# Binding a strand edge on a DUF4262 protein

An exposed β-strand edge poses a double chemical problem: its backbone offers hydrogen bonds in a fixed geometry, while the oily and charged side chains around it each need a suitable neighbour. Here that edge belongs to a DUF4262 domain-containing protein from Pseudonocardiaceae, and its partner is a 68-residue minibinder.

Target: MCRQCEDPDRSGYVERLREGVADRGWLVQGVEGAPLYPPWAYTIGLSGYGLPELVVTGLPVLAAADLLNEMAAHVLHASPPEPGERVPLRGGPLIEVVPLAEPSAHLVFAVALYGTEIRALQLVHADERGRWPWSPDYRDGRGGQPVLGARHEH

Starting binder: MKKKSKVKVIFVFINDDGEMELVPAYLEVTDDDDENLEELKRLIREALKERSPDKEWRVQVLVIPLDQ

Folding the sequences together gives this model.
Amino acid sequence: MCRQCEDPDRSGYVERLREGVADRGWLVQGVEGAPLYPPWAYTIGLSGYGLPELVVTGLPVLAAADLLNEMAAHVLHASPPEPGERVPLRGGPLIEVVPLAEPSAHLVFAVALYGTEIRALQLVHADERGRWPWSPDYRDGRGGQPVLGARHEH
Amino acid sequence: MKKKSKVKVIFVFINDDGEMELVPAYLEVTDDDDENLEELKRLIREALKERSPDKEWRVQVLVIPLDQ
């Protein structure tokens, strides 16, 4: 019973997250976009293994979950990719990894489980023509993938 | 076609008062599932708006990996 919690709905959800992570290893939390803010998603649970959480912006939640789940499964059995590394994933776009600048400001429910010292890596994906968000012609100039950290090589 | 992933999702509707409404669903991941997800989200939001017309509901989606 969580009667000492400040908000019982939130505390009940956090307990559900803790149980789901214990059962599944990690979960994916998707955040709905708004007219000026594209959707994004992040993992909850990799921190329990001493690994960074993973983040995707600019994709619908199920597409984002596909990328996040594939990379999460990979990093549990291998080293996380290095910042700046480009990684092909299961028939999907090429990924370049960028460390998140302030993970605790974004990953609210991962912070709820693990505190503010979490680390995170963004999986930045190329568009259908192989262009990257830091290029001015990404998605023919439409943008739509915020990069929440600094690239290593620029 | 030949590879389908099954996921369980929980829609997490959160308002400014911190109240949360959780609505579970099962999906097979196909090209149509993001469209179906958006339609279901819209319908639930409309129902919440009728019940709580002065509240704004933000939505998140918990995606739970399932075995194939």

All structures and effects on binding are a prediction model's presumably reasonable guesses, not measurements.

Initially, Val59, Val61 and Val63 of the binder's third strand pair with the backbone of target Glu32, Gly30 and Val28. The binder's first two strands meet the helix bearing target Tyr13, and its own helix lies against target Leu62.

Each step makes swaps in the incumbent, the best design so far. Residues belong to the binder unless marked as the target's.

## Step 1: Glu19Asp, Gln60Glu

What follows from shortening a second-strand acid and adding one to the pairing strand?

Result: The pair is predicted to be neutral and is not kept. Glu60, shaped like glutamine, still hydrogen-bonds to target Gln29 and touches target Val31. Asp19 sits near the like charge of target Asp9.

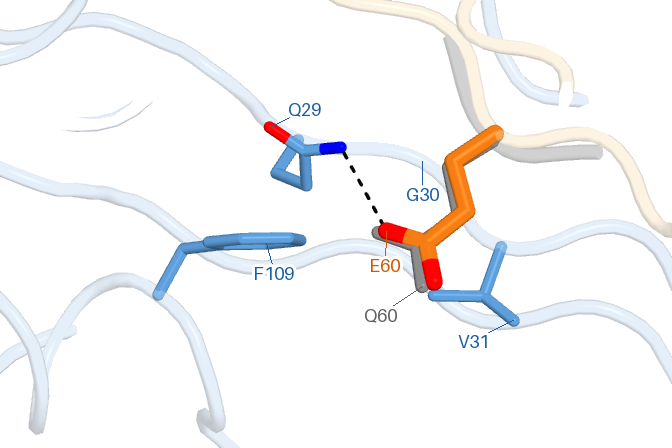
Gln60Glu beside target Gln29 and Val31, with the old side chain gray, the new orange and target residues blue. Dashes in these pictures mark polar contacts in a single prediction; the text follows the consensus of the predictions, so the two can differ.

## Step 2: Val9Gln, Asp34Trp

How do a polar first-strand residue and a bulky helix ring fare?

Result: The variant ranks lower. Trp34 touches target Leu62 but loses aspartate's hydrogen bond to that residue's backbone and its contact with target Pro60. Position 9 stays marginal to the interface.

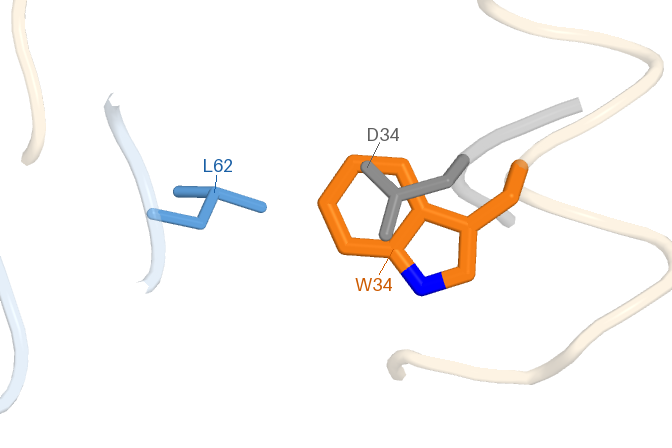
Asp34Trp near target Leu62, with the old binder superimposed on the new pose.

## Step 3: Asp33Glu, Gln60Met

What if a helix acid lengthens and position 60 turns nonpolar?

Result: The ranking hardly moves, so the incumbent stays. Met60 trades a hydrogen bond for packing against target Gln29 and Phe109. Glu33 only grazes the target, while Asp34 loses its contacts and other helix residues gain some, perhaps compensating.

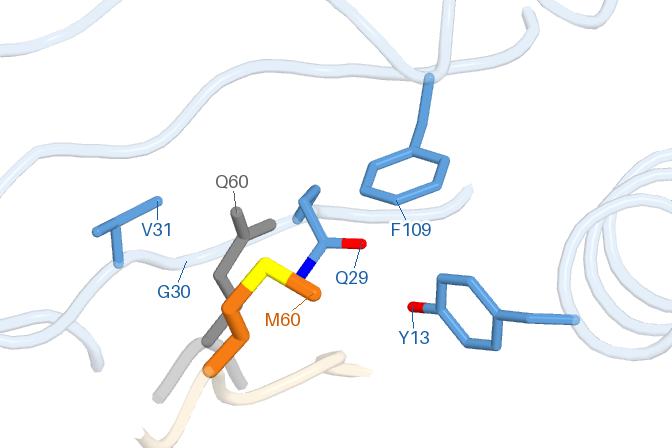
Gln60Met among target Gln29, Val31 and Phe109.

## Step 4: Ile10Val, Lys41Tyr, Leu62Phe

What comes of trimming one interface side chain and making two aromatic?

Result: The design ranks far lower, with no reliable placement on the target. Previously Ile10 touched target Arg16, Lys41 formed a salt bridge with target Glu32, and Leu62 nestled among target Tyr13, Leu17 and Leu27. A rigid ring may fit that cluster poorly, though no swap is isolated.

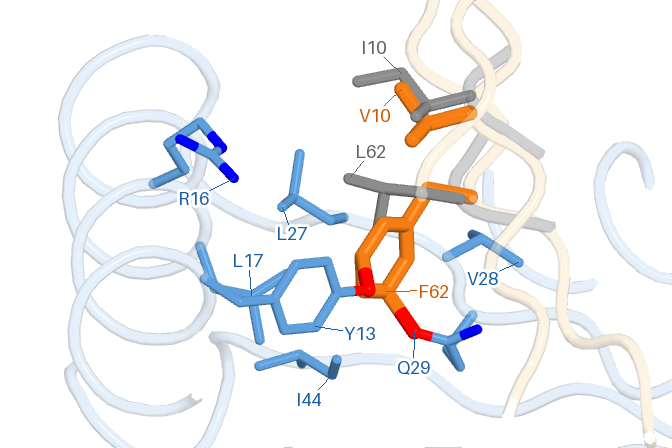
Leu62Phe and Ile10Val with target Tyr13, Arg16, Leu17 and Leu27.

## Step 5: Val12Ala, Ile64Val

How does the sheet respond to two smaller hydrophobic residues?

Result: Together they are predicted to be strongly deleterious. Ala12 still meets target Tyr13, and Val64 keeps target Leu27 while adding target Arg24, but Ile10 leaves target Arg16. These modest changes scarcely explain so large a drop.

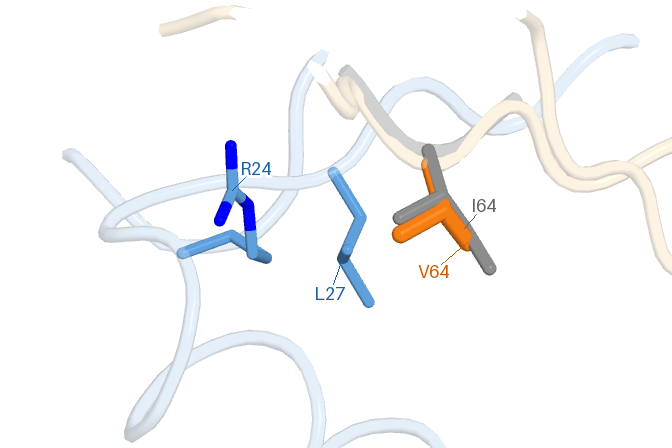
Ile64Val beside target Arg24 and Leu27.

## Step 6: Asp34Tyr, Ile64Thr, Asp67Glu

What about a ring on the helix, a hydroxyl on the pairing strand and a longer tail acid?

Result: This combination ranks lower. Tyr34 retains only target Pro60, Thr64 sets a more polar group against target Leu27, and Glu67 remains peripheral. Met20 also loses target Asp9 and Arg10, so the cost may be shared.

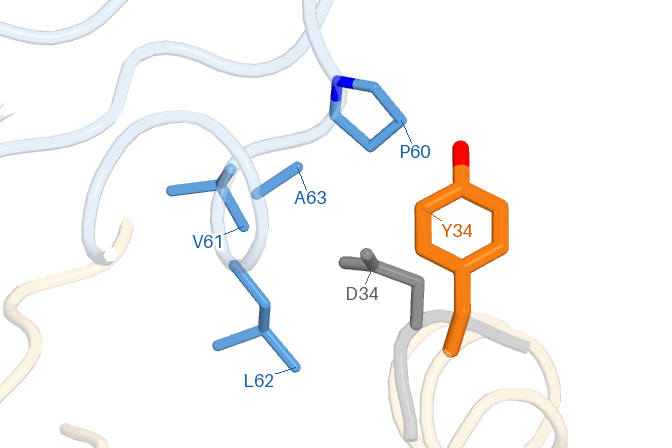
Asp34Tyr near target Pro60 and Leu62.

## Step 7: Lys3Asn, Asp16Arg, Gln60Glu

What happens when Glu60 comes with two changes of loop charge?

Result: The variant ranks higher and becomes the incumbent. Neither loop position holds a steady target contact, and Glu60 repeats glutamine's interactions. The contacts leave the gain unexplained, and Glu60 was also part of neutral step 1.

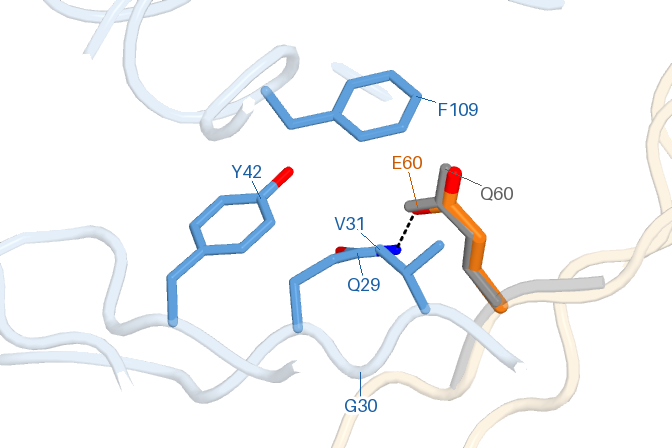
Gln60Glu with target Gln29, Val31, Tyr42 and Phe109.

## Step 8: Arg58Phe, Val59Ile

How does a more hydrophobic start to the pairing strand do?

Result: It is predicted to be deleterious. Phe58 gives up arginine's glancing contact with target Glu32, and Ile59 keeps the backbone pairing with that residue but loses a second hydrogen bond. Removing positive charge near an acid may contribute.

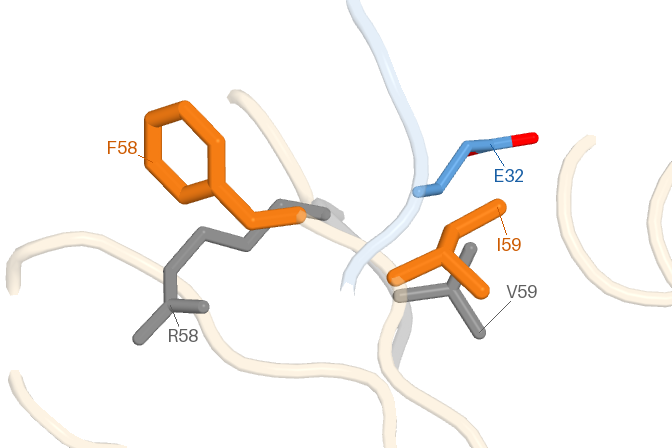
Val59Ile and Arg58Phe near target Glu32.

## Step 9: Val12Asn, Asp33Phe, Leu62His

What if two sheet residues turn polar and a helix acid turns aromatic?

Result: The design ranks far lower, and its bound arrangement is uncertain. Val12 and Leu62 both lay against target Tyr13, and Asp33 against target Leu62. Burying polar groups around that tyrosine is plausibly costly, although Phe33 could share the blame.

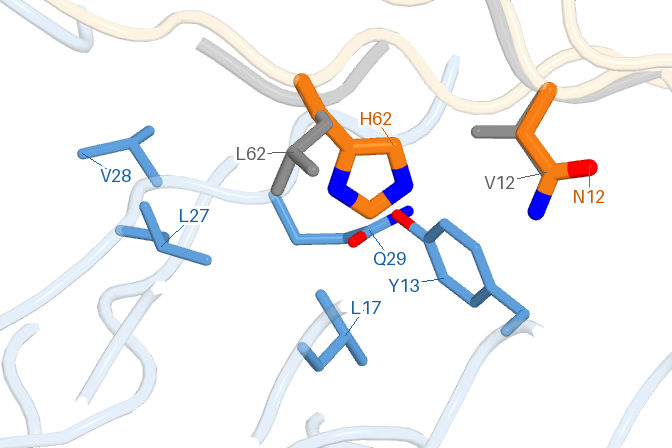
Leu62His and Val12Asn, superimposed on the earlier pose, with target Tyr13, Leu17 and Leu27.

## Step 10: Leu37Ala, Lys41Met, Asp67Leu

What is the effect of less bulk and charge on the helix, plus an oily tail?

Result: The set is predicted to be neutral and is left behind. Ala37 touches target Pro60 in place of target Val61 and Leu62, Met41 gives up the salt bridge, and position 67 stays unengaged. New contacts from Leu40 and Ile44 suggest an adaptable helix.

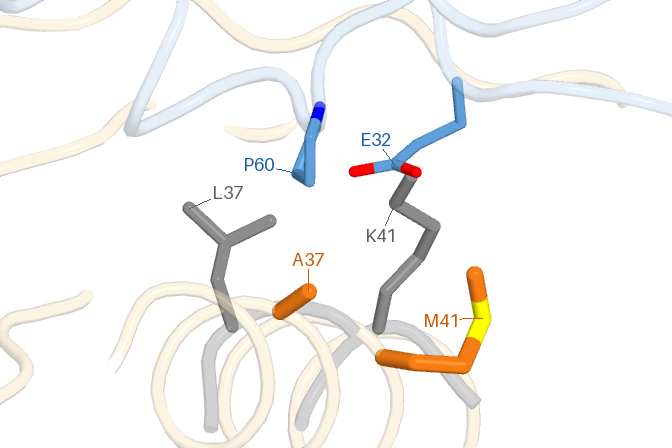
Leu37Ala and Lys41Met near target Glu32 and Pro60, with the old binder superimposed on the new pose.

## Step 11: Glu19Asn, Leu62Met

How do a peripheral amide and a flexible central side chain compare?

Result: They rank lower. Met62 keeps leucine's neighbours and adds target Arg16, which Leu22 loses, while position 19 still only brushes target Asp9. Leucine's branched shape may matter more than extra reach.

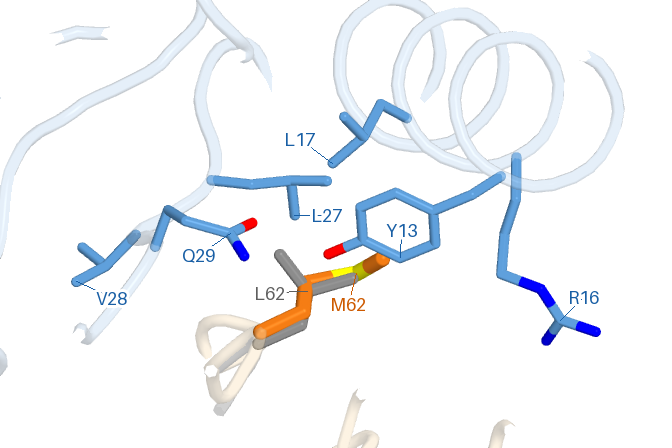
Leu62Met among target Tyr13, Arg16, Leu17 and Leu27.

## Step 12: Val12Tyr, Met20Asp

What do a ring and an acid do beside target Tyr13?

Result: The pair is predicted to be strongly deleterious. Tyr12 gains a hydrogen bond to target Arg16, but the binder shifts, and Asp20 loses methionine's hold on target Asp9, Arg10 and Tyr13. A short acid probably cannot cover that surface, and tyrosine may crowd it.

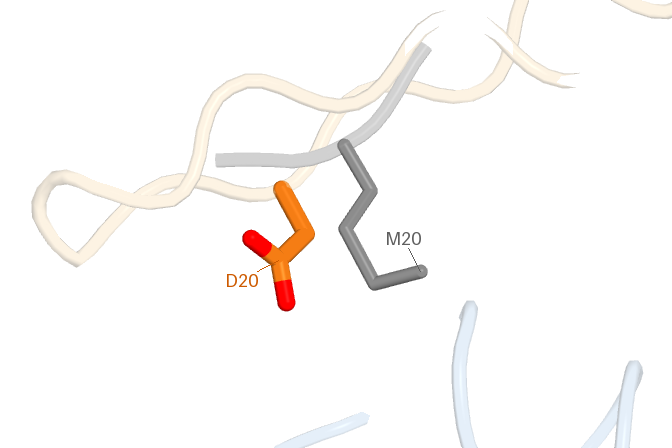
Met20Asp, with the old binder superimposed on the new pose and no target residue close enough to draw.

## Step 13: Glu19Lys, Val63Leu, Ile64Val

What follows a peripheral charge reversal and redistributed bulk on the pairing strand?

Result: The variant ranks lower. Leu63 keeps its backbone pairing but exchanges target Ala65 for target Val28 and Val61. Val64 loses target Arg24, and Lys19 forms no salt bridge. Altered strand packing is a possible cause.

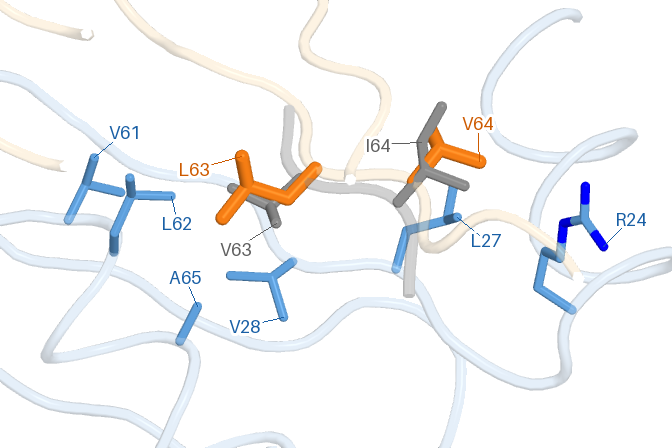
Val63Leu and Ile64Val with target Arg24, Leu27, Val28 and Ala65.

## Step 14: Leu22Glu, Pro65Val, Asp67Ala

How does an acid near target Arg16 fare alongside two C-terminal swaps?

Result: The trio is predicted to be deleterious. Glu22 turns leucine's contact with target Arg16 into a salt bridge, and Val65's backbone hydrogen-bonds to target Arg24, which Ala67 skims. Packing lost at Ile10, Val61 and Ile64 may outweigh these additions.

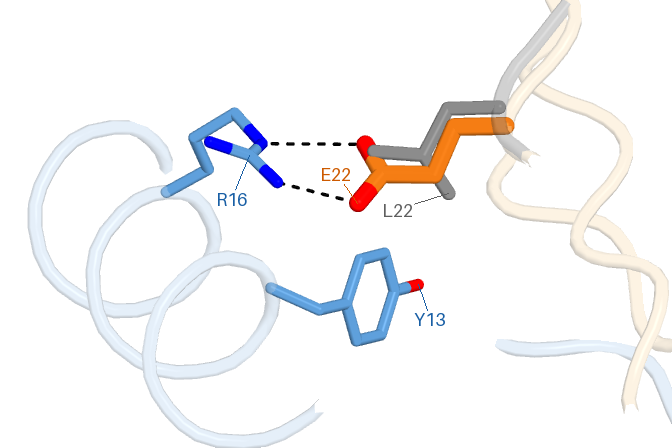
Leu22Glu beside target Tyr13 and Arg16.

## Step 15: Val29Ala, Glu56Val

What comes of a smaller second-strand residue and a nonpolar loop residue, both outside the interface?

Result: The pair is predicted to be beneficial and joins the incumbent. Neither engages the target, yet the binder repositions, and Met20 leaves target Asp9 and reaches target Phe109. An indirect effect through the fold is plausible, but the contacts do not settle it.

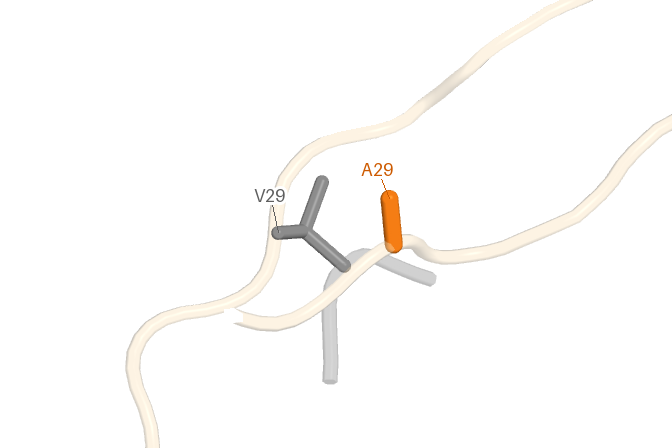
Val29Ala, with no target residue near enough to show.

## Step 16: Glu19Asp, Leu27Tyr, Asn36Ser

What do a second-strand ring and two shorter side chains do at the rim?

Result: The design ranks far lower. Tyr27 rests against target Leu62, which Val63 loses, while Asp19 and Ser36 stay marginal. Tyrosine might disturb the binder's own packing, but the size of the drop is unexplained.

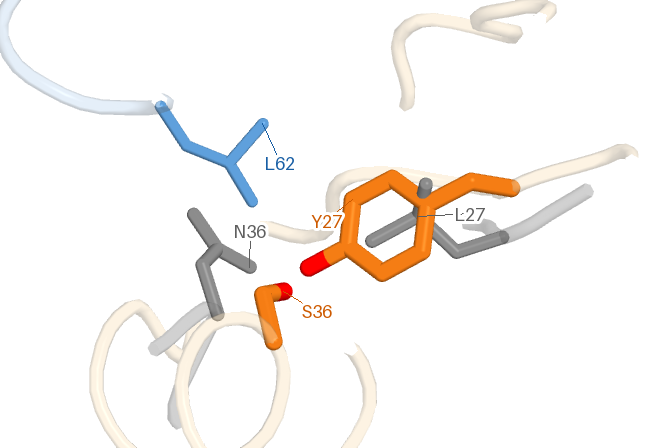
Leu27Tyr and Asn36Ser near target Leu62.

## Step 17: Ser5Arg, Val12Leu

What if the first strand gains positive charge and aliphatic bulk?

Result: The variant ranks about level, and the incumbent stands. Arg5 adds a salt bridge with target Asp66. Leu12 keeps target Tyr13 and takes over target Phe109 from Met20, perhaps merely relocating a contact.

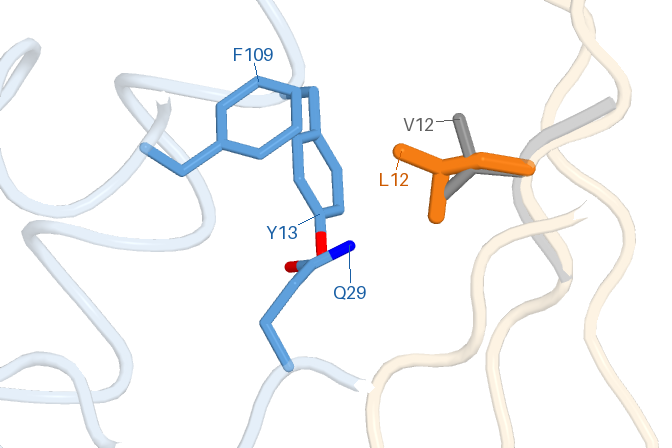
Val12Leu with target Tyr13, Gln29 and Phe109.

## The final design and what the target wants

The best design, from step 15, ranks far higher than the start and carries Lys3Asn, Asp16Arg, Val29Ala, Glu56Val and Gln60Glu.

Final binder: MKNKSKVKVIFVFINRDGEMELVPAYLEATDDDDENLEELKRLIREALKERSPDKVWRVEVLVIPLDQ

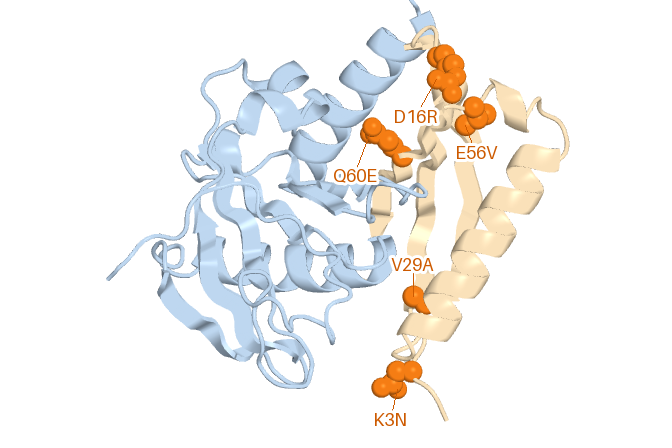
The final complex, with the target pale blue, the binder pale orange and changed side chains as orange spheres.

The predictions favor a strand whose valines 59, 61 and 63 pair with the target's edge, with Leu62 set among target Tyr13, Leu17 and Leu27. Every variant replacing Leu62 or Ile64 ranks lower, although always with other swaps present. Around target Tyr13 and Arg16, they favor nonpolar cover from Ile10, Met20, Leu22 and a valine or leucine at 12.

Position 60 appears to accept glutamine, glutamate or methionine, and the helix tolerates some repacking. Positions outside the interface deserve attention too, since both gains involve them. The predictions discourage polar groups in the hydrophobic patch and rings at 34 or 62, and give no reason to trade packing for a new salt bridge.